# Designing a minibinder against a NusG-like domain

The starting design is a 64-residue minibinder whose two strands and first helix lie against a NusG-like N-terminal domain-containing protein from a Clostridiales bacterium.

Target sequence: MYTYCLFCETAKCRYVAHEVTQRLGCLVISPRQIQHTWQNGKMVDRPRDLLPGYLFLYCEEPTDISQCRYIPGVLRCLKTSEQDYMLTGSDETFALMILQMNGVIGKTPVYEKDQRIRLTEGAFSGLDAVIRKVDHRARRMQIEVPFAKMLVKTWVEYEIVSPDEPAAVFPRRTEGDAGWQETRPTK

Starting binder: MDDDDFEFETQEITLPNGNVIYVEVLKGSTPNYPKSLVEKIARIMKELDDEFLKKGFREALRRR

Predicted structure:
């Protein structure tokens, strides 16, 4: 399976997704996560756009996506090198994570201690993801991920899980514990 | 020519684990991706889910 990414005008993303699907025969995903939202006293599940303007392509065969630049609304075909659009390594892993999130109730597991959170070992595995901000009330966190020579930021829903390993296995250093992020209100 | 100028249909692909992939096409269109691609994606996503469960839930399963 071969993966690619386009950046599009947000008002034209659905048109572009349709045109790419029909012209290339690829599966085209707008990055979304089903998130829990309170409305009218009820918990409801709603899709939330993770990366507005980005479209991810999943193709059975190697595909020349450069032709997509002529579809109205396409601003860029993302390159991994000067002559290559195929996502590889961590960029492909990011595309697979986007696919995995596209119908899952989005609960990224985290550990919490003393009003700080840290990603579990399995969360965003194979990516250099960093927690930048936390919305404790909404149980959402802003993650930053290197992707296609850029830094992308998005808000994902998290859930707190209990650590299964004793904290005393490796003593923690104050201020040197870079895996922990303090929870705080966001505006 | 904006998305509001067209009528779109969201199609759902339900995977074996109950997850859904959402695809946007013009209303009444048949998506042009092959069934073999969908089946391959379903296998890849199941493998990813199994890895996530192994890393996140192994300890919980051992406590039963």
């Amino acid at each position: 399976m071969y993966t690619y990414c386009l950046f599009c005008e947000t008002a034209k993303c659905r048109y572009v997704a349709h045109e790419v699907t029909q012209r290339l025969g690829c599966l085209v995903i707008s990055p979304r996560q089903i998130q829990h939202t309170w409305q009218n006293g009820k918990m409801v599940d709603r899709p939330r756009d993770l990366l507005p303007g980005y479209l991810f392509l999943y193709c059975e065969e190697p595909t020349d996506i450069s032709q997509c630049r002529y579809i109205p609304g396409v601003l860029r075909c993302l390159k991994t090198s000067e002559q290559d659009y195929m996502l590889t390594g961590s960029d492909e892993t990011f595309a697979l994570m986007i696919l995995q999130m596209n119908g899952v109730i989005g609960k990224t597991p985290v550990y919490e201690k003393d009003q700080r959170i840290r990603l579990t070992e399995g969360a965003f595995s194979g990516l250099d993801a960093v927690i930048r901000k936390v919305d404790h009330r909404a149980r959402r966190m802003q993650i930053e991920v290197p992707f296609a020579k850029m830094l992308v930021k998005t808000w994902v829903e998290y859930e707190i899980v209990s650590p299964d390993e004793p904290a005393a296995v490796f003593p923690r250093r104050t201020e040197g514990d870079a895996g922990w992020q303090e929870t705080r209100p966001t505006k | 020519m904006d998305d509001d100028d067209f009528e779109f249909e969201t199609q759902e692909i339900t995977l074996p684990n109950g997850n859904v992939i959402y695809v946007e096409v013009l209303k009444g269109s048949t998506p042009n991706y092959p069934k073999s691609l969908v089946e391959k994606i379903a296998r890849i996503m199941k493998e990813l889910d199994d890895e996530f469960l192994k890393k996140g839930f192994r300890e919980a399963l051992r406590r039963r």

The binder's N-terminal loop, its strands and the loop after them follow the target helix bearing R14, Y15, H18 and Q22. Binder helix 1 runs from the target's Y58 and E60 toward its L96, L99 and Q100. All structures and binding effects here are computed, and only experiments could confirm them.

Each step makes one or more swaps in the parent sequence, the best design so far, and is judged against it.

## The binder's helices and second strand

Step 1 is L37I, in helix 1, where the leucine rests against the target's C26, Y58, C59 and E60. Predicted binding stays about the same, and the parent is retained. Isoleucine keeps most of these neighbors, trading C26 for the target's M1, while binder Y33 loses target T21 and binder I41 loses target L27. The site appears to accept either hydrophobic shape.

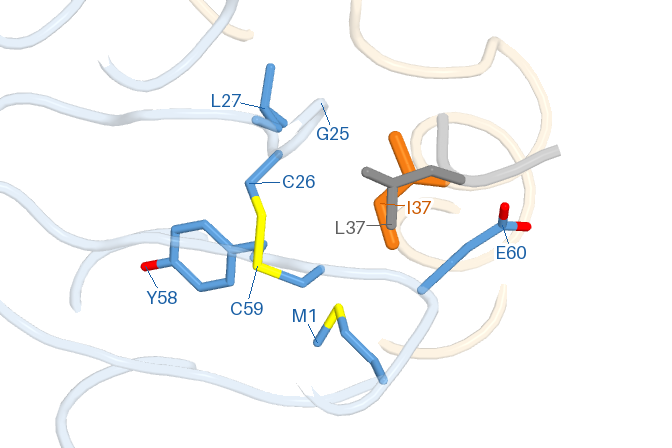
L37I beside the target's M1, C26, Y58, C59 and E60, with the old side chain gray, the new one orange and target residues blue. These views use one predicted model apiece and draw its polar contacts as dashes; the text goes by what most predictions agree on, which may be fewer bonds.

Step 2, E59K, reverses a charge in helix 2 at a position with no lasting target contact. The swap is computed to be neutral and is not kept. Lysine finds no partner either. The binder resettles, its N19, I21 and Y33 leaving the target's V104, L99 and C26, respectively, at no evident cost.

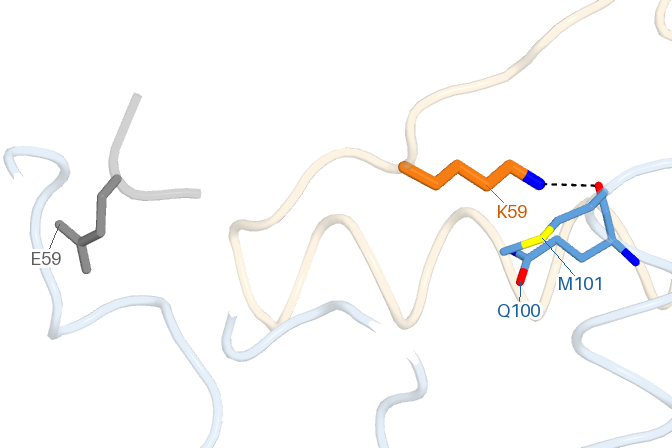
E59K near the target's Q100 and M101, with the old binder overlaid on the new pose.

Step 3 pairs E24Q with S29N. In strand 2, E24 lies against the target's R14 and forms a salt bridge with its R32; loop residue S29 grazes target H18 and Q22. The pair is expected to hurt binding and is dropped. Glutamine still touches both arginines but cannot form the salt bridge, asparagine leans on H18, and the binder moves. Losing a negative charge beside arginines is a plausible cause, though the swaps are not tested separately.

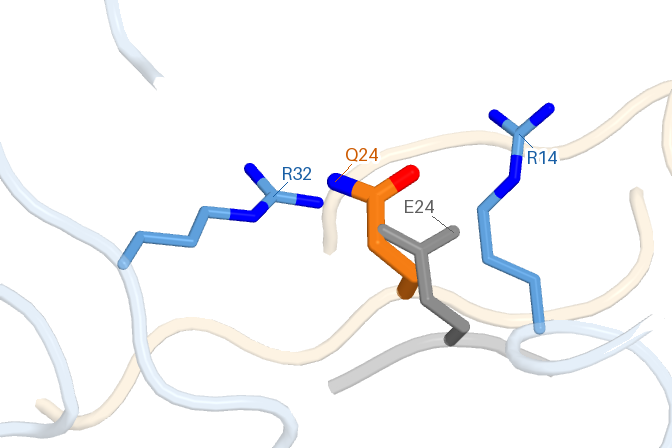
E24Q with the target's R14 and R32.

Step 4 combines L26S and F52N. L26, in strand 2, lies against target H18 and hydrogen-bonds to it through the backbone, while F52, in helix 1, touches target P109. This design comes out behind in the prediction. Serine hardly reaches H18, and asparagine hydrogen-bonds to target Q100. As the binder repositions, its F8 meets H18 and its F6 leaves target Y15. The new polar bond may not repay the lost hydrophobic contact, but neither swap can be singled out.

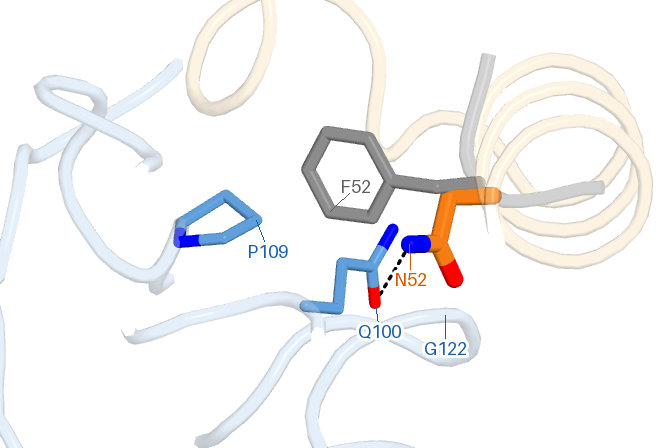
F52N among the target's Q100, P109 and G122.

## Helix 1 and the N-terminal segment

Step 5 is M45R, replacing a helix 1 methionine that sits against the target's L99 and Q100. The swap is computed to be strongly unfavorable, and the parent stands. No reliable bound arrangement emerges, so there are no new contacts to read. A likely explanation is that a charged group is costly to bury against leucine, where flexible, nonpolar methionine fits readily.

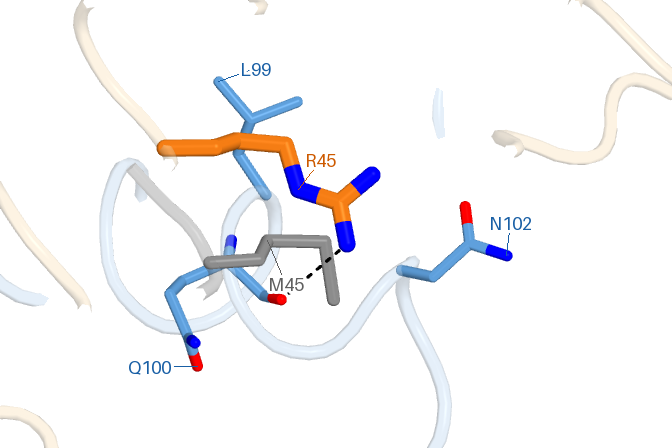
M45R near the target's L99, Q100 and N102.

Step 6 joins F8V to E59K. F8, in strand 1, covers the target's R14 and Y15, whereas E59 has no regular partner. The design falls far behind in the prediction, and its placement on the target is uncertain. Since E59K alone is neutral, suspicion falls on F8V. Valine probably lacks the reach and flat surface that let phenylalanine lie against arginine and tyrosine.

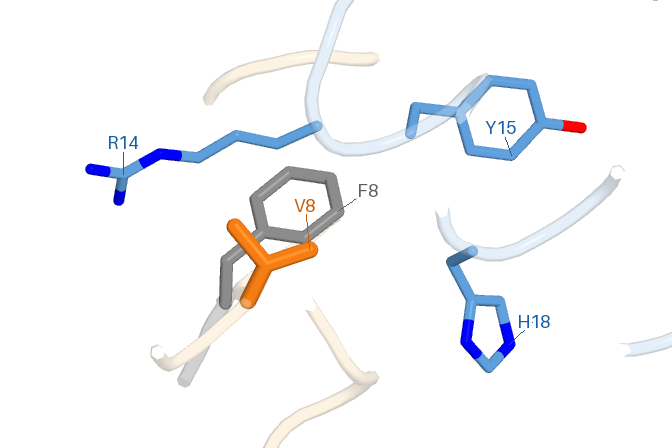
F8V near the target's R14, Y15 and H18.

Step 7, D3E, lengthens an acidic side chain in the N-terminal loop. D3 nestles against the target's A11, K12 and R14, makes a backbone hydrogen bond with A11, and hydrogen-bonds to the backbone of target C13, R14 and Y15. The change is expected to hurt, so aspartate stays. Glutamate only brushes K12 and Y15, and the hydrogen bonds disappear. Aspartate seems to cap the start of the target helix, accepting bonds from exposed backbone NH groups, and an extra methylene probably spoils that geometry.

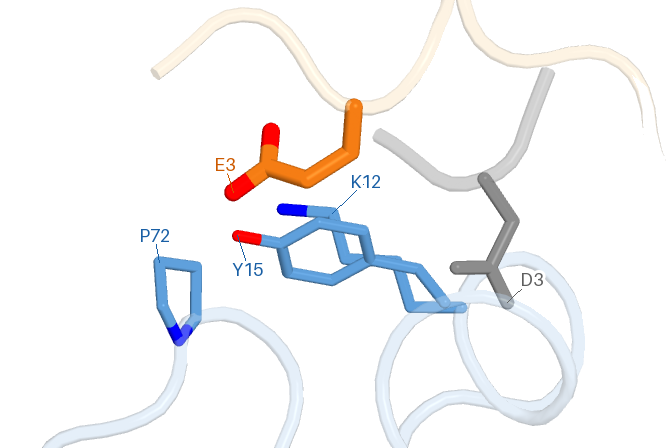
D3E near the target's K12, Y15 and P72, with the old binder overlaid on the new pose.

Step 8 is F52M, removing the helix 1 ring that touches target P109. It comes out ahead in the prediction and becomes the parent sequence. Methionine makes no consistent target contact in this model, so the contacts do not explain the gain.

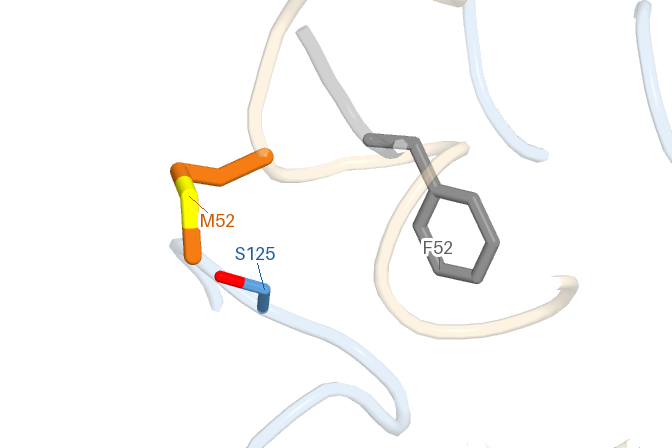
F52M near the target's S125, with the old binder overlaid on the new pose.

## The central loop, the C-terminus and the patch around target L99

Step 9 makes N32Y and R63A. Loop residue N32 lies against target Q22, with hydrogen bonds involving both residues' backbones. R63, in helix 2, forms a salt bridge with target D164 in this parent. Together the swaps are expected to hurt greatly, and both are discarded. Neither new residue holds a contact, and binder L26 and T30 lose their backbone hydrogen bonds to target H18 and Q22. Bulky tyrosine may disturb the loop, although the missing salt bridge could also contribute.

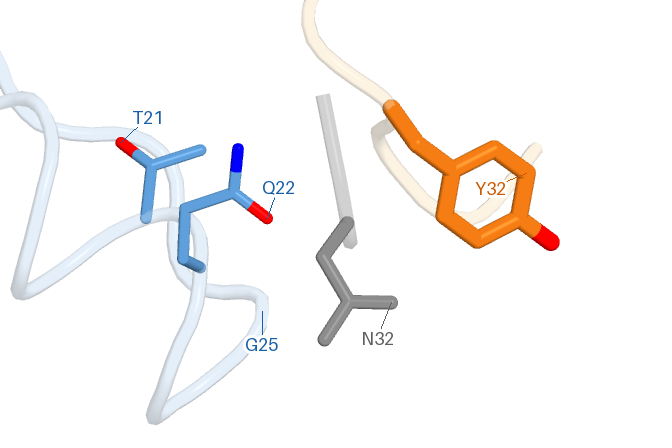
N32Y near the target's T21, Q22 and G25.

Step 10 tries M45R in the M52 parent, where M45 still touches the target's L99 and Q100. The computed effect is again strongly unfavorable, with no dependable model of the complex. The same result in both backgrounds supports the idea that this patch resists a buried arginine.

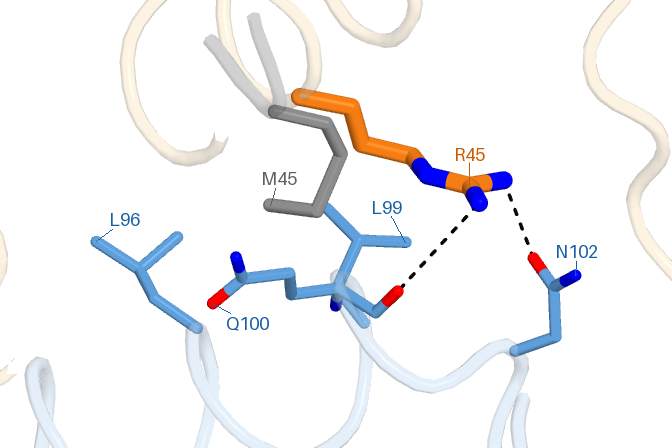
M45R near the target's L96, L99, Q100 and N102.

Step 11 couples I21R with R64I. In strand 2, I21 contacts the target's L27 and L99; the terminal R64 touches target V161 and forms a salt bridge with target E159. The pair lands far behind in the prediction and is set aside. The new arginine only skims target Q100 and V104, the new isoleucine has no stable partner, and the displaced binder loses the hydrogen bond from its L26 to target H18. Charge beside the leucines, the lost salt bridge, or both could be responsible.

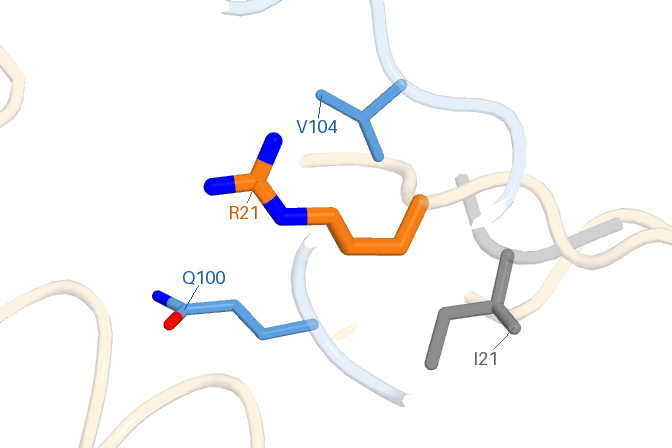
I21R near the target's Q100 and V104, with the old binder overlaid on the new pose.

Step 12, I21L, changes the branching of that same side chain between target L27 and L99. The prediction shows no real difference, and the parent is unchanged. Leucine keeps L99 but leaves L27, while binder L48 gains contact with target Q100. Preserving hydrophobic character may be enough here.

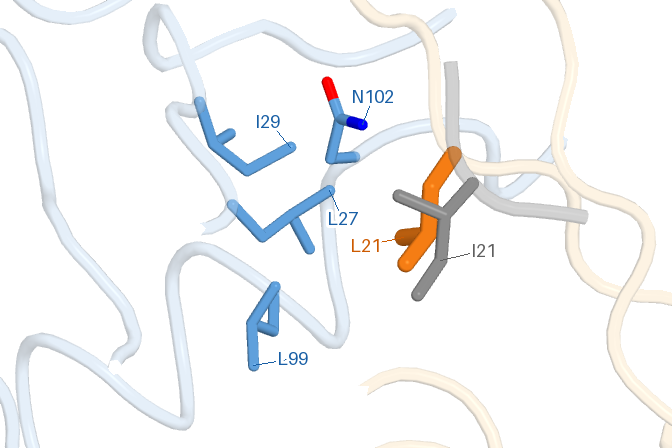
I21L among the target's L27, I29, L99 and N102.

Step 13 makes the same substitution in strand 1, I13L, where isoleucine only just reaches target L27. This swap is expected to hurt severely and is rejected. Leucine's contact is equally faint, but the binder settles differently. Its I21, I41 and L48 gain target N102, L99 and Q100, respectively, while its D3 and L26 lose hydrogen bonds to target Y15 and H18, and I21 leaves L27. Beta-branched isoleucine suits strands and may support the fold that positions these other residues.

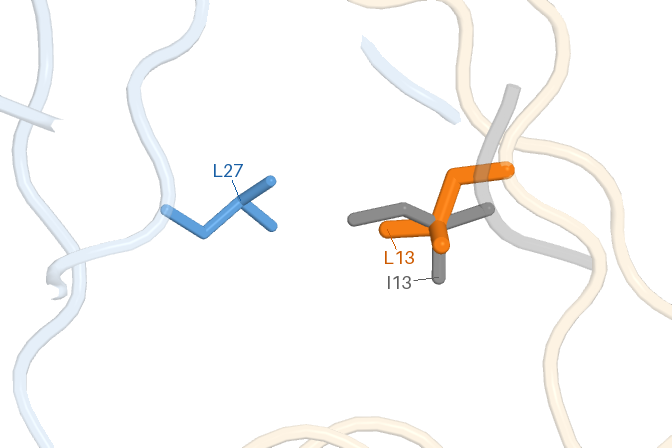
I13L beside the target's L27.

Step 14 combines Q11E with I21L. Q11, in strand 1, has no persistent target contact, and I21 touches target L27 and L99. The combination is computed to be favorable, and both swaps enter the parent sequence. Glutamate gains no partner, and leucine again keeps L99. Because I21L alone is neutral, Q11E seems to matter, either by itself or with the leucine, though the contacts do not show how.

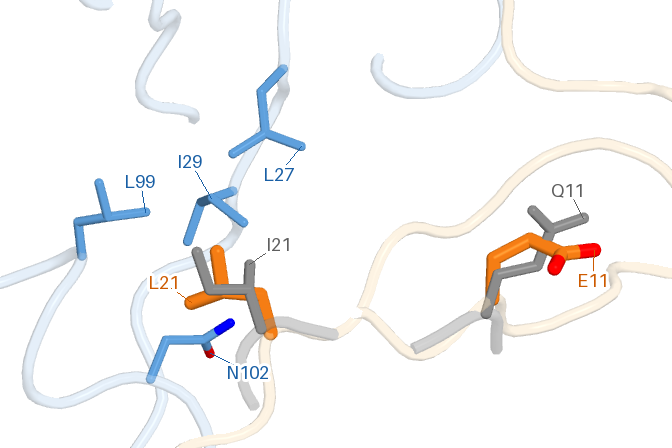
I21L and Q11E, with the target's L27, I29, L99 and N102.

## The helix 1 surface and the N-terminal loop

Step 15 makes E47K and K54M at helix 1 positions that do not regularly touch the target. Predicted binding holds level, so neither is adopted. The replacements also stay clear of the target, which may explain why the charge changes matter so little.

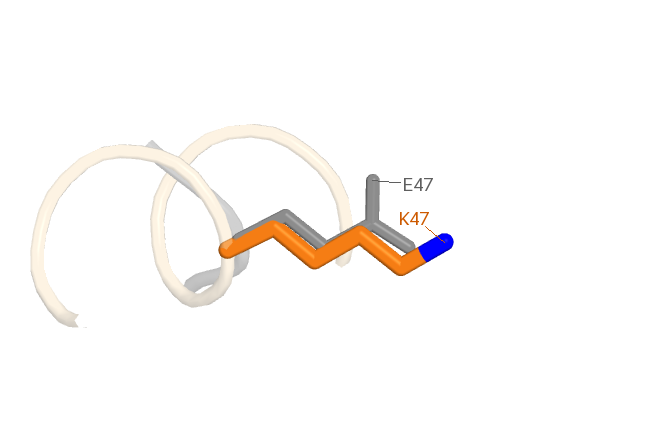
E47K, with no target residue close enough to be drawn.

Step 16 is A42K, at another helix 1 position without a lasting target contact. It is expected to help binding and is carried into the parent sequence. The lysine does not engage the target either. An effect on the binder's own helix is possible, but the contacts offer no explanation.

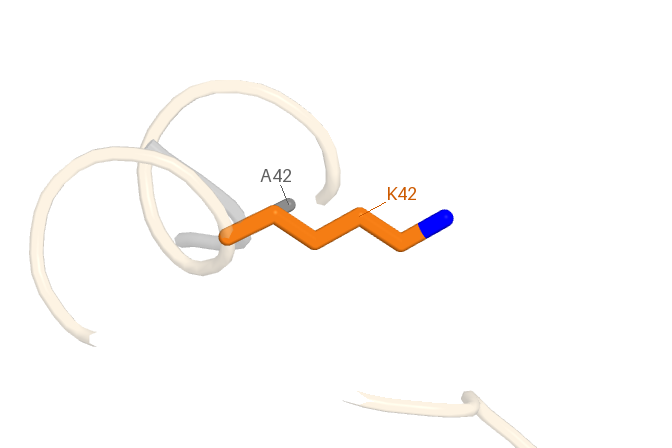
A42K, with no target residue near enough to show.

Step 17 pairs M52L with K54M. In the current parent, M52 rests against target Q100, while K54 has no partner. The computed result is a tie, and the parent remains. The binder adjusts its position, leaving leucine in light contact with target Q100, G122 and S125 and the new methionine unengaged. A firm contact from position 52 appears dispensable.

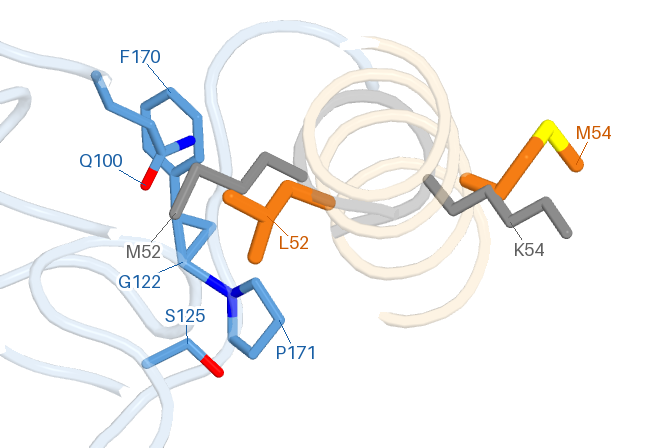
M52L and K54M near the target's Q100, G122, S125, F170 and P171.

Step 18 combines F6L with K54M. F6, in the N-terminal loop, lies against target Y15, and K54 again has no partner. The pair is expected neither to help nor to hurt, and is not kept. Leucine maintains the Y15 contact, suggesting that a ring is optional here. With some repositioning, binder N19 meets target G103, and binder E59 approaches the like-charged target E121.

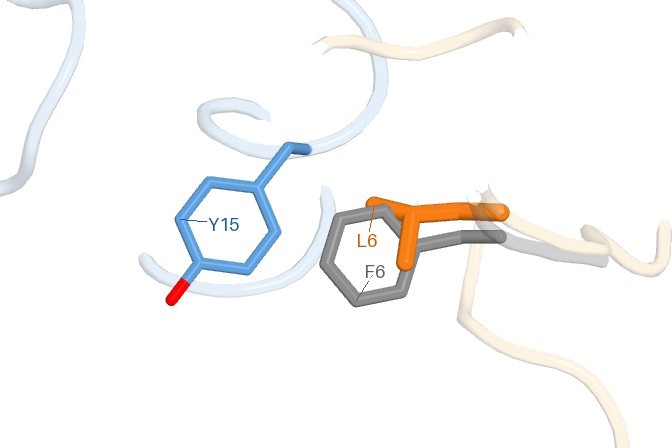
F6L beside the target's Y15.

## The resulting complex

The best design is the one from step 16, carrying Q11E, I21L, A42K and F52M. It comes out far ahead of the start in the prediction, with a confidently modelled interface.

Final binder: MDDDDFEFETEEITLPNGNVLYVEVLKGSTPNYPKSLVEKIKRIMKELDDEMLKKGFREALRRR

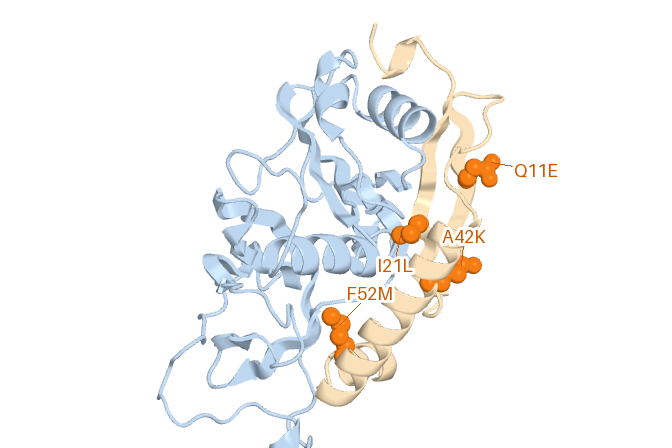
The whole final complex, with the target pale blue, the binder pale orange and side chains that differ from the start as orange spheres.

## What this target wants from a binder

Along the target helix from C13 to Q22, the predictions favor a close polar fit supported by hydrophobic contact. The clearest preference is for a short aspartate at binder position 3, capping that helix. Phenylalanine appears important at position 8, against target R14 and Y15, while position 6 accepts leucine. Paired swaps suggest keeping binder E24 beside target R14 and R32, binder L26 against target H18, and binder N32 against target Q22.

Around target L27, L96 and L99, the predictions favor nonpolar side chains: methionine at binder position 45 and leucine or isoleucine at 21. Either of the latter also serves at 37, against target Y58 and C59. At binder position 52, methionine is preferred to phenylalanine, and leucine appears tolerated.

The models argue against arginine at binder position 45 and possibly 21, against lengthening D3, and against shrinking F8. They also favor isoleucine over leucine at 13 and retain E11 and K42, all with little or no target contact, so even positions at the edge of the interface or outside it deserve testing.